# Mutating a nanobody against a phage tail fiber protein

The target was a tail fiber protein from unclassified Caudoviricetes.

Target sequence: MLYRIQSTALGQSGNTLLILPNATITVRDANGDLARLYADPDEITEIPNPTLSDAAGGYDFYVEYGDYYDITVALNGQSVDDRVYPIDMGLGARVDAAAATATEQAGIATTKAGESNASAVTSQAWAESDTAPGDPGTKSAKTWAGEAAGDATAAAGSAAKAELFDGPKFNTIALMALYEDAKAGDVATVLSAFNGGVEHFDWIEGVA

Starting nanobody: EVQLVESGGGLVQAGGSLRLSCVASGISISNDKLAWYRQPPGNERDWVATISDDGTNYADSVKGRFTVSRDNAKNTLYLQMNSLEPEDTATYYCWDFTNQIWGQGTLVTVSS

All structures and binding effects described here were computed, not measured.

## 1. Lys33Ser+Phe97Ala

In the starting nanobody, the initial reference, Lys33 in CDR1 hydrogen-bonded to target Asn22, and both it and Phe97 in CDR3 rested against target Leu52. Shortening both was predicted to be deleterious. No reliable binding pose emerged, perhaps because Leu52 lost its cover, though neither mutation can be blamed alone.

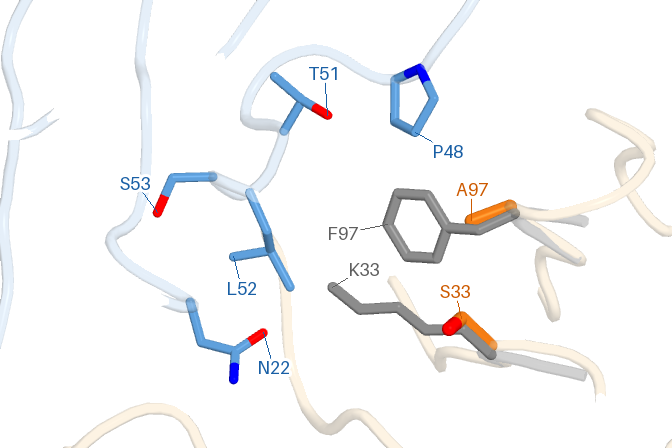
Lys33Ser+Phe97Ala overlaid on the reference pose near target Asn22 and Leu52, with old side chains gray, new ones orange and target residues blue. Dashes in these pictures mark polar contacts in a single prediction; the text counts only contacts that most of the models share.

## 2. Thr50Ser

Thr50 in CDR2 also packed against target Leu52. Removing its methyl group was predicted to be beneficial, and this variant became the reference. Ser50 only grazed Leu52, but binder Asn57 now met target Asn22, and binder Lys63 hydrogen-bonded to target Asn76. The smaller side chain may have let CDR2 settle more favorably.

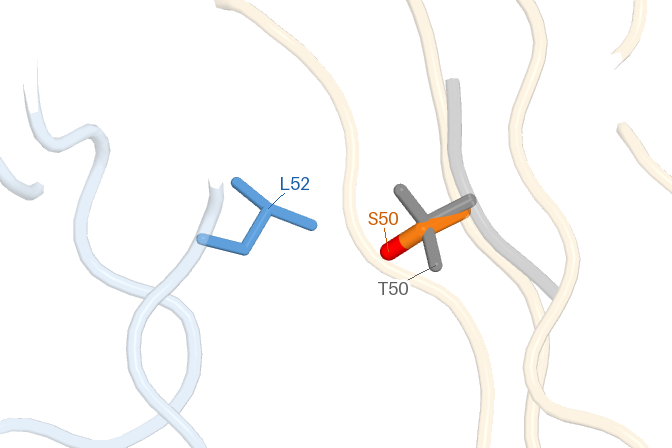
Thr50Ser beside target Leu52.

## 3. Asp54His

The binder's Asp54, in CDR2, lightly brushed target Ala55. Histidine here was predicted to be strongly deleterious. The complex could not be modelled confidently, so a poor fit for the bulky ring is only a guess.

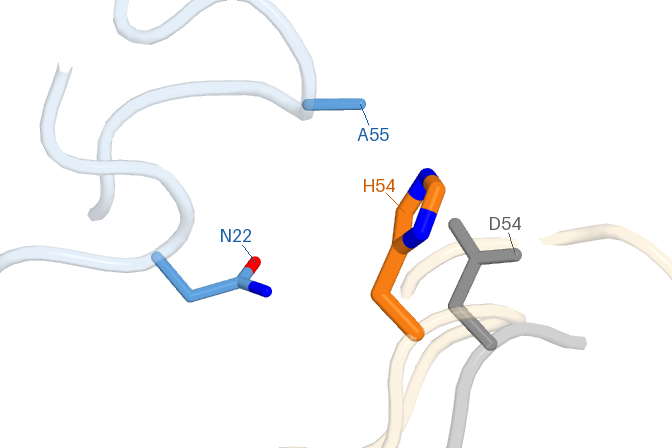
Asp54His near target Asn22 and Ala55.

## 4. Lys33Tyr

In the reference, Lys33 hydrogen-bonded to target Asn22 and the backbone of target Ser53. The prediction for tyrosine was strongly deleterious, with no dependable pose. A large, rigid ring probably could not reproduce those polar contacts.

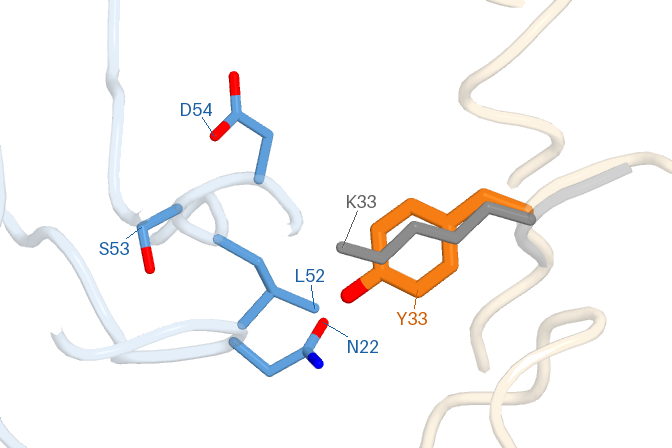
Lys33Tyr overlaid on the reference pose near target Asn22, Leu52 and Ser53.

## 5. Asn31Asp+Lys33Gln

Asn31 in CDR1 had no consistent target contact, while Lys33 bridged target Asn22 and Ser53. Together the mutations were predicted to be beneficial, and both were carried forward.

Gln33 kept those hydrogen bonds and packed against target Leu52, while Asp31 stayed free. Binder Ser50 gained a hydrogen bond to Asn22 and packing against Leu52. In the framework, Trp47 moved from target Leu52 to Pro50, Tyr37 lost its packing against that proline, and Glu44 lost a salt bridge to target Arg28. Glutamine's neutral amide plausibly suits a polar site beside a leucine, but its effect was not isolated.

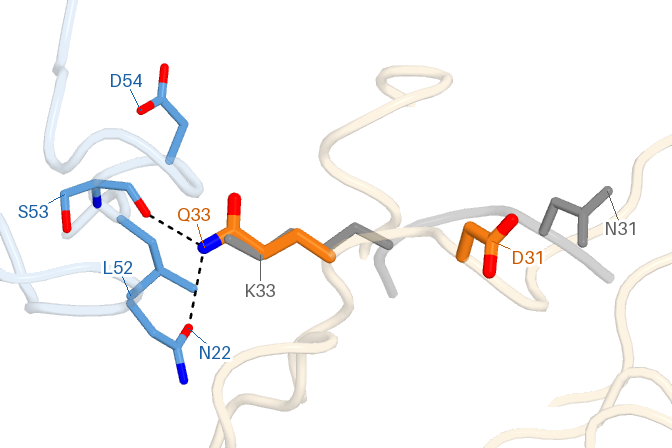
Asn31Asp+Lys33Gln with target Asn22, Leu52 and Ser53.

## 6. Ile51Trp

Ile51 in CDR2 made only glancing contact with target Asn22. Tryptophan was predicted to be deleterious. It found no steady partner, and packing was lost between binder Ser50 and target Leu52, and between binder Asn57 and target Leu75. Its bulk may have displaced neighboring residues.

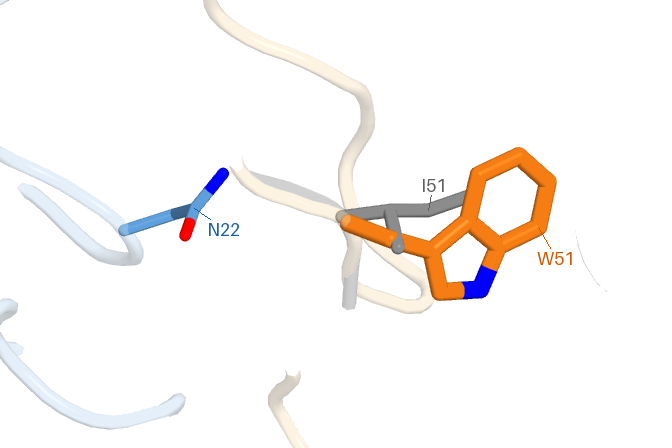
Ile51Trp near target Asn22.

## 7. Phe97Tyr

Phe97 lay against target Pro48, Thr51 and Leu52. Adding a hydroxyl was predicted to be deleterious. Tyr97 touched the same residues, so the contacts offer no explanation, although partly burying a polar group could carry a cost.

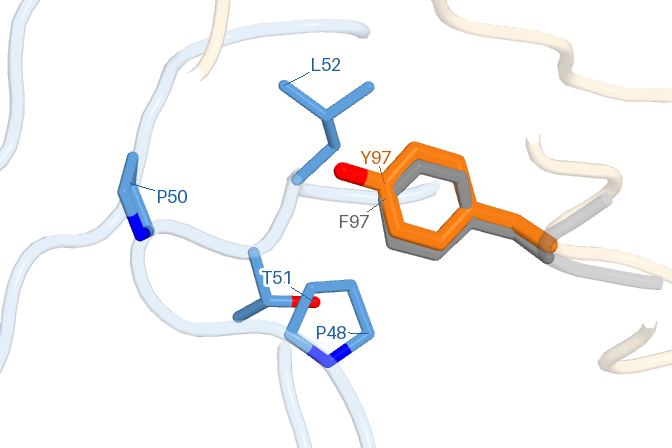
Phe97Tyr among target Pro48, Thr51 and Leu52.

## 8. Ser52Thr+Trp95Phe

Ser52 in CDR2 just reached target Asn22, and Trp95 in CDR3 covered target Ile47 and Pro48. This pair was predicted to be strongly deleterious. Phe95 kept the same partners and Thr52 pressed against Asn22, but binder Ser50 and Gly55 lost their hydrogen bonds to Asn22, and binder Asp54 left target Pro21. That pattern suggests crowding in CDR2, without excluding a role for Phe95.

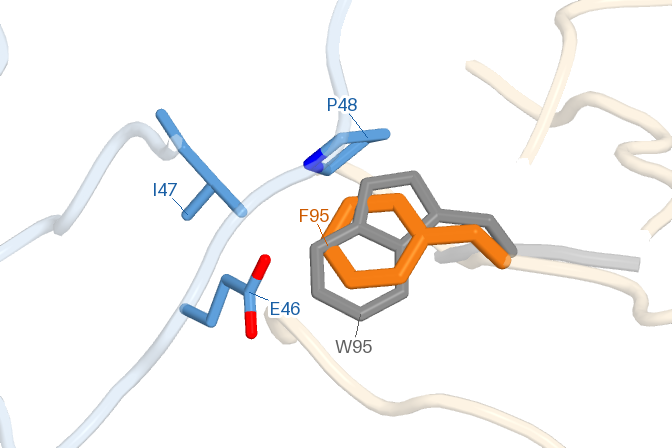
Trp95Phe beside target Glu46, Ile47 and Pro48.

## 9. Gln100Asn

Gln100 in CDR3 leaned on target Thr45. Shortening it by one methylene was predicted to be beneficial, giving a new reference.

Asn100 only skimmed target Thr45, Glu46 and Ile47. Binder Trp95 lost target Ile47, and binder Phe97 lost target Pro48 and Thr51. In CDR2, however, Ser52 now packed against target Asn22, and Asn57 hydrogen-bonded to the backbones of target Ala74 and Asn76. Easing contact at CDR3 may have let CDR2 seat more closely.

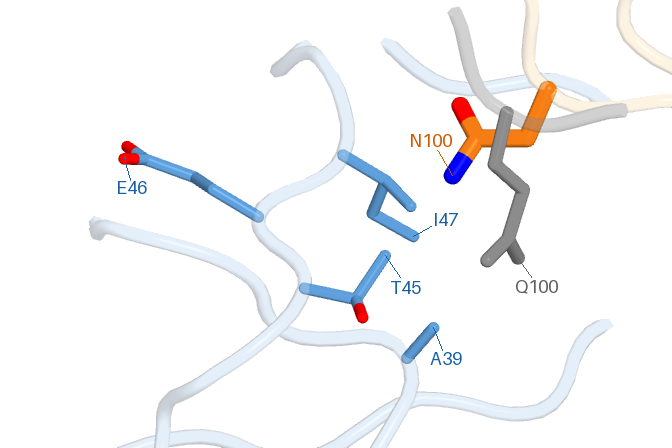
Gln100Asn near target Thr45, Glu46 and Ile47.

## 10. Thr56Asp+Trp95Phe

The backbone of Thr56 in CDR2 hydrogen-bonded to target Asn76, while Trp95 spanned target Pro48 and Leu52. The predicted effect was deleterious. Asp56 lost that bond and merely brushed target Asn22, and Phe95 kept only Pro48. The contacts just gained by binder Ser52 and Asn57 disappeared.

Binder Phe97 regained Pro48, and binder Glu44 met target Leu34 but approached the like-charged target Asp33. A loosened CDR2 is a plausible cause, and either mutation could have contributed.

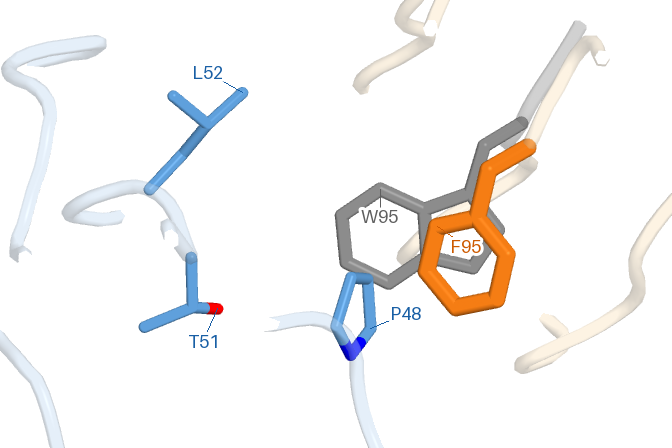
Trp95Phe with target Pro48, Thr51 and Leu52.

## 11. Ser28Thr+Ser30Glu

Neither of these CDR1 serines touched the target consistently. The variant was predicted to be neutral, and the reference stayed. Although binder Lys63 gained a hydrogen bond to the backbone of target Asn76, the new residues made no steady contacts, probably lying outside the interface.

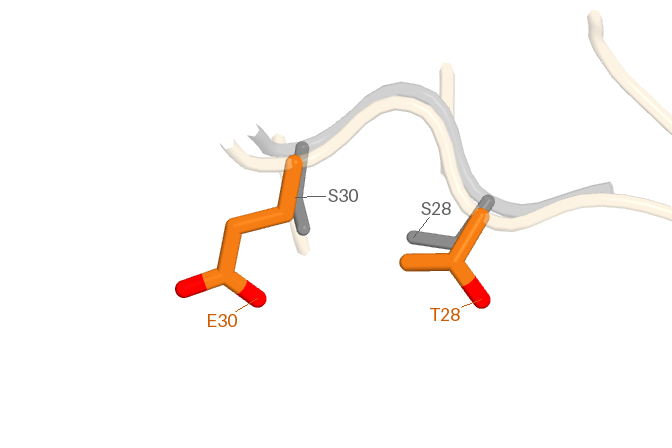
Ser28Thr+Ser30Glu, with no target residue close enough to draw.

## 12. Asp54Ser

Binder Asp54 rested on target Pro21. Serine was predicted to be neutral and was not kept. It preserved the contact, suggesting that this position does not need a negative charge.

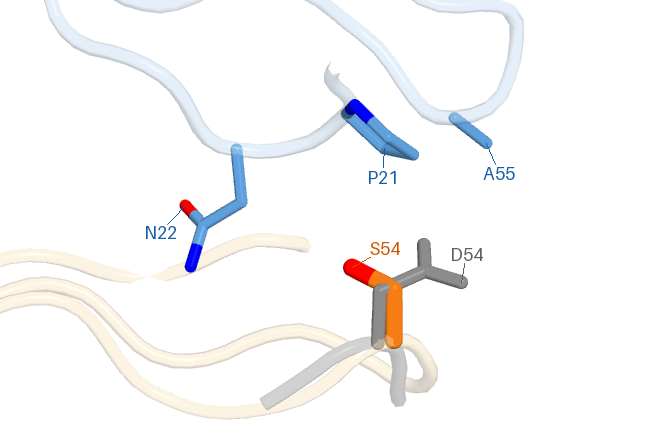
Asp54Ser near target Pro21, Asn22 and Ala55.

## 13. Ser52Thr

Binder Ser52 sat against target Asn22. On its own, threonine was predicted to be strongly deleterious and yielded no trustworthy pose. There seems to be little room for an extra methyl here, which supports the crowding proposed for variant 8.

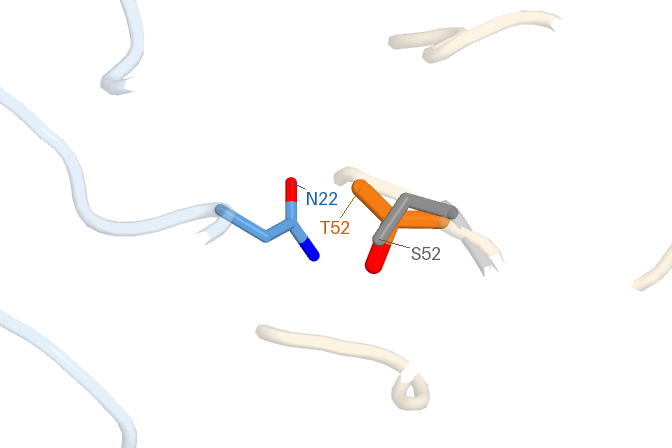
Ser52Thr overlaid on the reference pose beside target Asn22.

## 14. Phe97Ile

Phe97 now contacted Leu52 and Asp54 of the target. Replacing it with isoleucine was predicted to be strongly deleterious. The pose became uncertain, possibly because a branched side chain cannot supply the ring's flat packing surface.

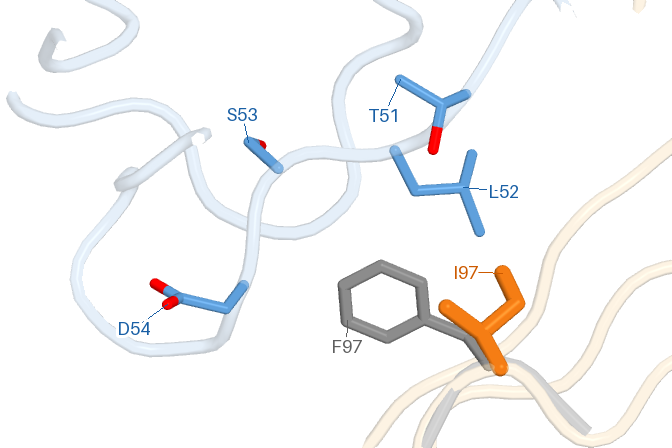
Phe97Ile overlaid on the reference pose near target Leu52 and Asp54.

## 15. Asp54Asn

Binder Asp54, which touched target Pro21, was exchanged for its amide counterpart. The prediction was neutral, leaving the reference unchanged. Asn54 still met Pro21. Taken with serine and histidine, this suggests that size matters here more than charge.

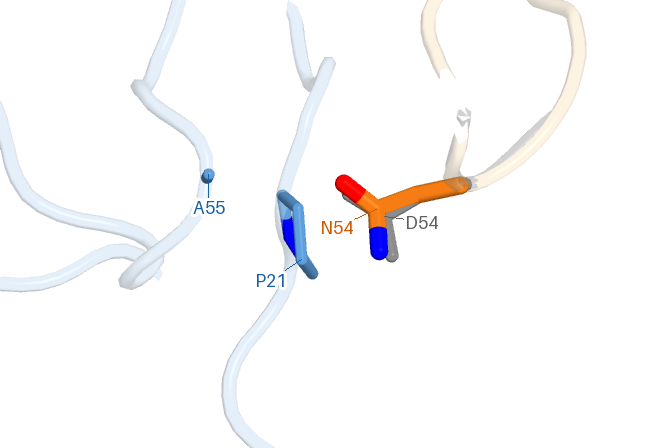
Asp54Asn near target Pro21 and Ala55.

## 16. Phe97Leu

Leucine replaced the ring that lay against target Leu52 and Asp54. The mutation was predicted to be strongly deleterious, and no convincing pose was found. As with isoleucine, hydrophobicity alone was apparently no substitute for phenylalanine's shape and reach.

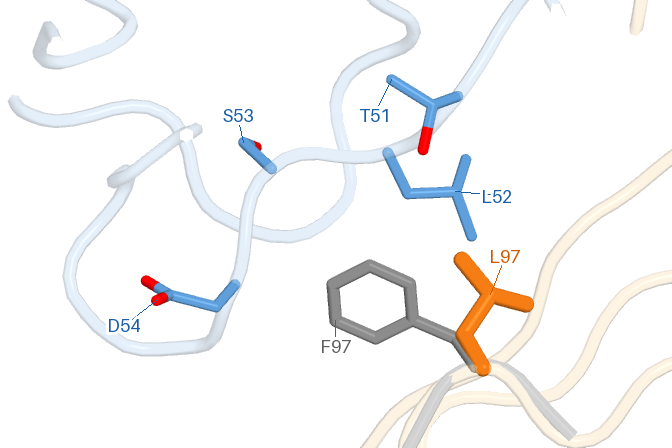
Phe97Leu overlaid on the reference pose near target Leu52 and Asp54.

## 17. Asn100Asp

Asn100 was in faint contact with target Thr45, Glu46 and Ile47. Aspartate was predicted to be strongly deleterious, leaving the pose unresolved. Since the shape hardly changed, repulsion from target Glu46 is a reasonable suspect.

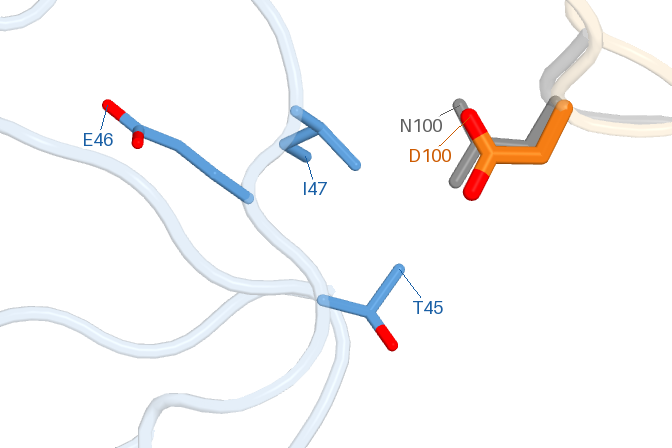
Asn100Asp overlaid on the reference pose near target Thr45, Glu46 and Ile47.

## 18. Ser50Thr+Gly55Asp

Binder Ser50 and the backbone of Gly55 both hydrogen-bonded to target Asn22, and Ser50 also touched target Leu52. Changing both was predicted to be strongly deleterious. Thr50 packed against Asn22 and Leu52 and Asp55 grazed Asn22, but neither kept its hydrogen bond. Binder Asp54 lost target Pro21, and binder Asn57 lost its bonds to target Ala74 and Asn76. Added bulk or the loss of glycine's flexibility may have distorted CDR2.

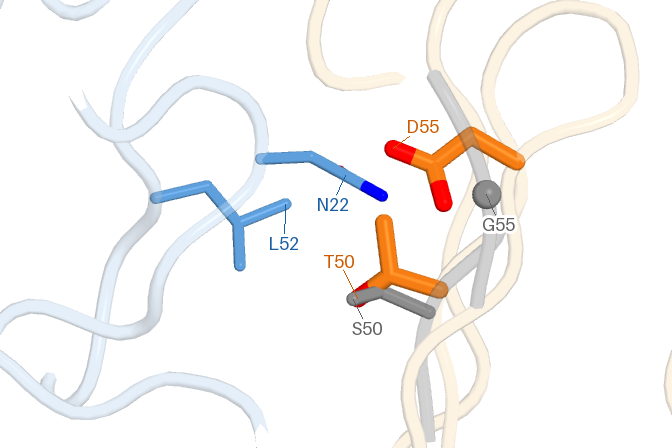
Ser50Thr+Gly55Asp with target Asn22 and Leu52.

## What this target wants from a binder

The best design was variant 9, carrying Asn31Asp+Lys33Gln+Thr50Ser+Gln100Asn. Its interface was modelled with confidence and predicted to be far better than the starting one.

Final sequence: EVQLVESGGGLVQAGGSLRLSCVASGISISDDQLAWYRQPPGNERDWVASISDDGTNYADSVKGRFTVSRDNAKNTLYLQMNSLEPEDTATYYCWDFTNNIWGQGTLVTVSS

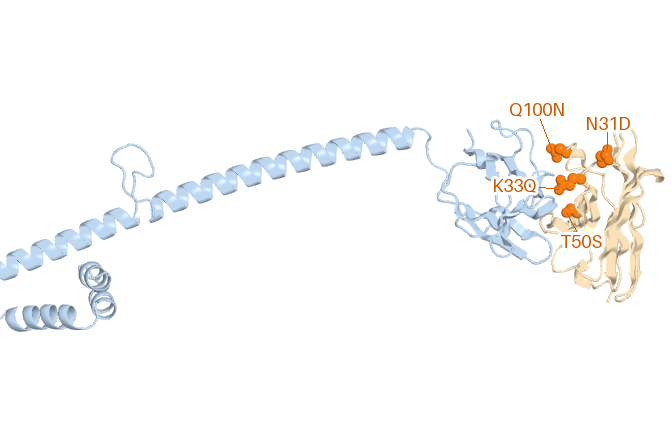
The final complex, with the target pale blue, the binder pale orange and side chains that differ from the start as orange spheres.

The predictions favor compact polar residues around target Asn22, which hydrogen-bonded with binder Gln33, Ser50, Asn57 and the Gly55 backbone. Serine was preferred to threonine at binder positions 50 and 52, while position 54 accepted aspartate, serine or asparagine. Binder Thr56 and Asn57 extended the network to target Ala74 through Asn76.

They also favor aromatic cover for target Pro48, Pro50 and Leu52, supplied by framework Tyr37, Trp47 and Trp102 together with Trp95 and Phe97. Phenylalanine outperformed every replacement tried at position 97, and the short, neutral asparagine did best at position 100.

The changes to avoid, by these predictions, are bulky rings at binder positions 33, 51 and 54, a negative charge at position 100, and anything that pulls CDR2 away from its hydrogen bonds.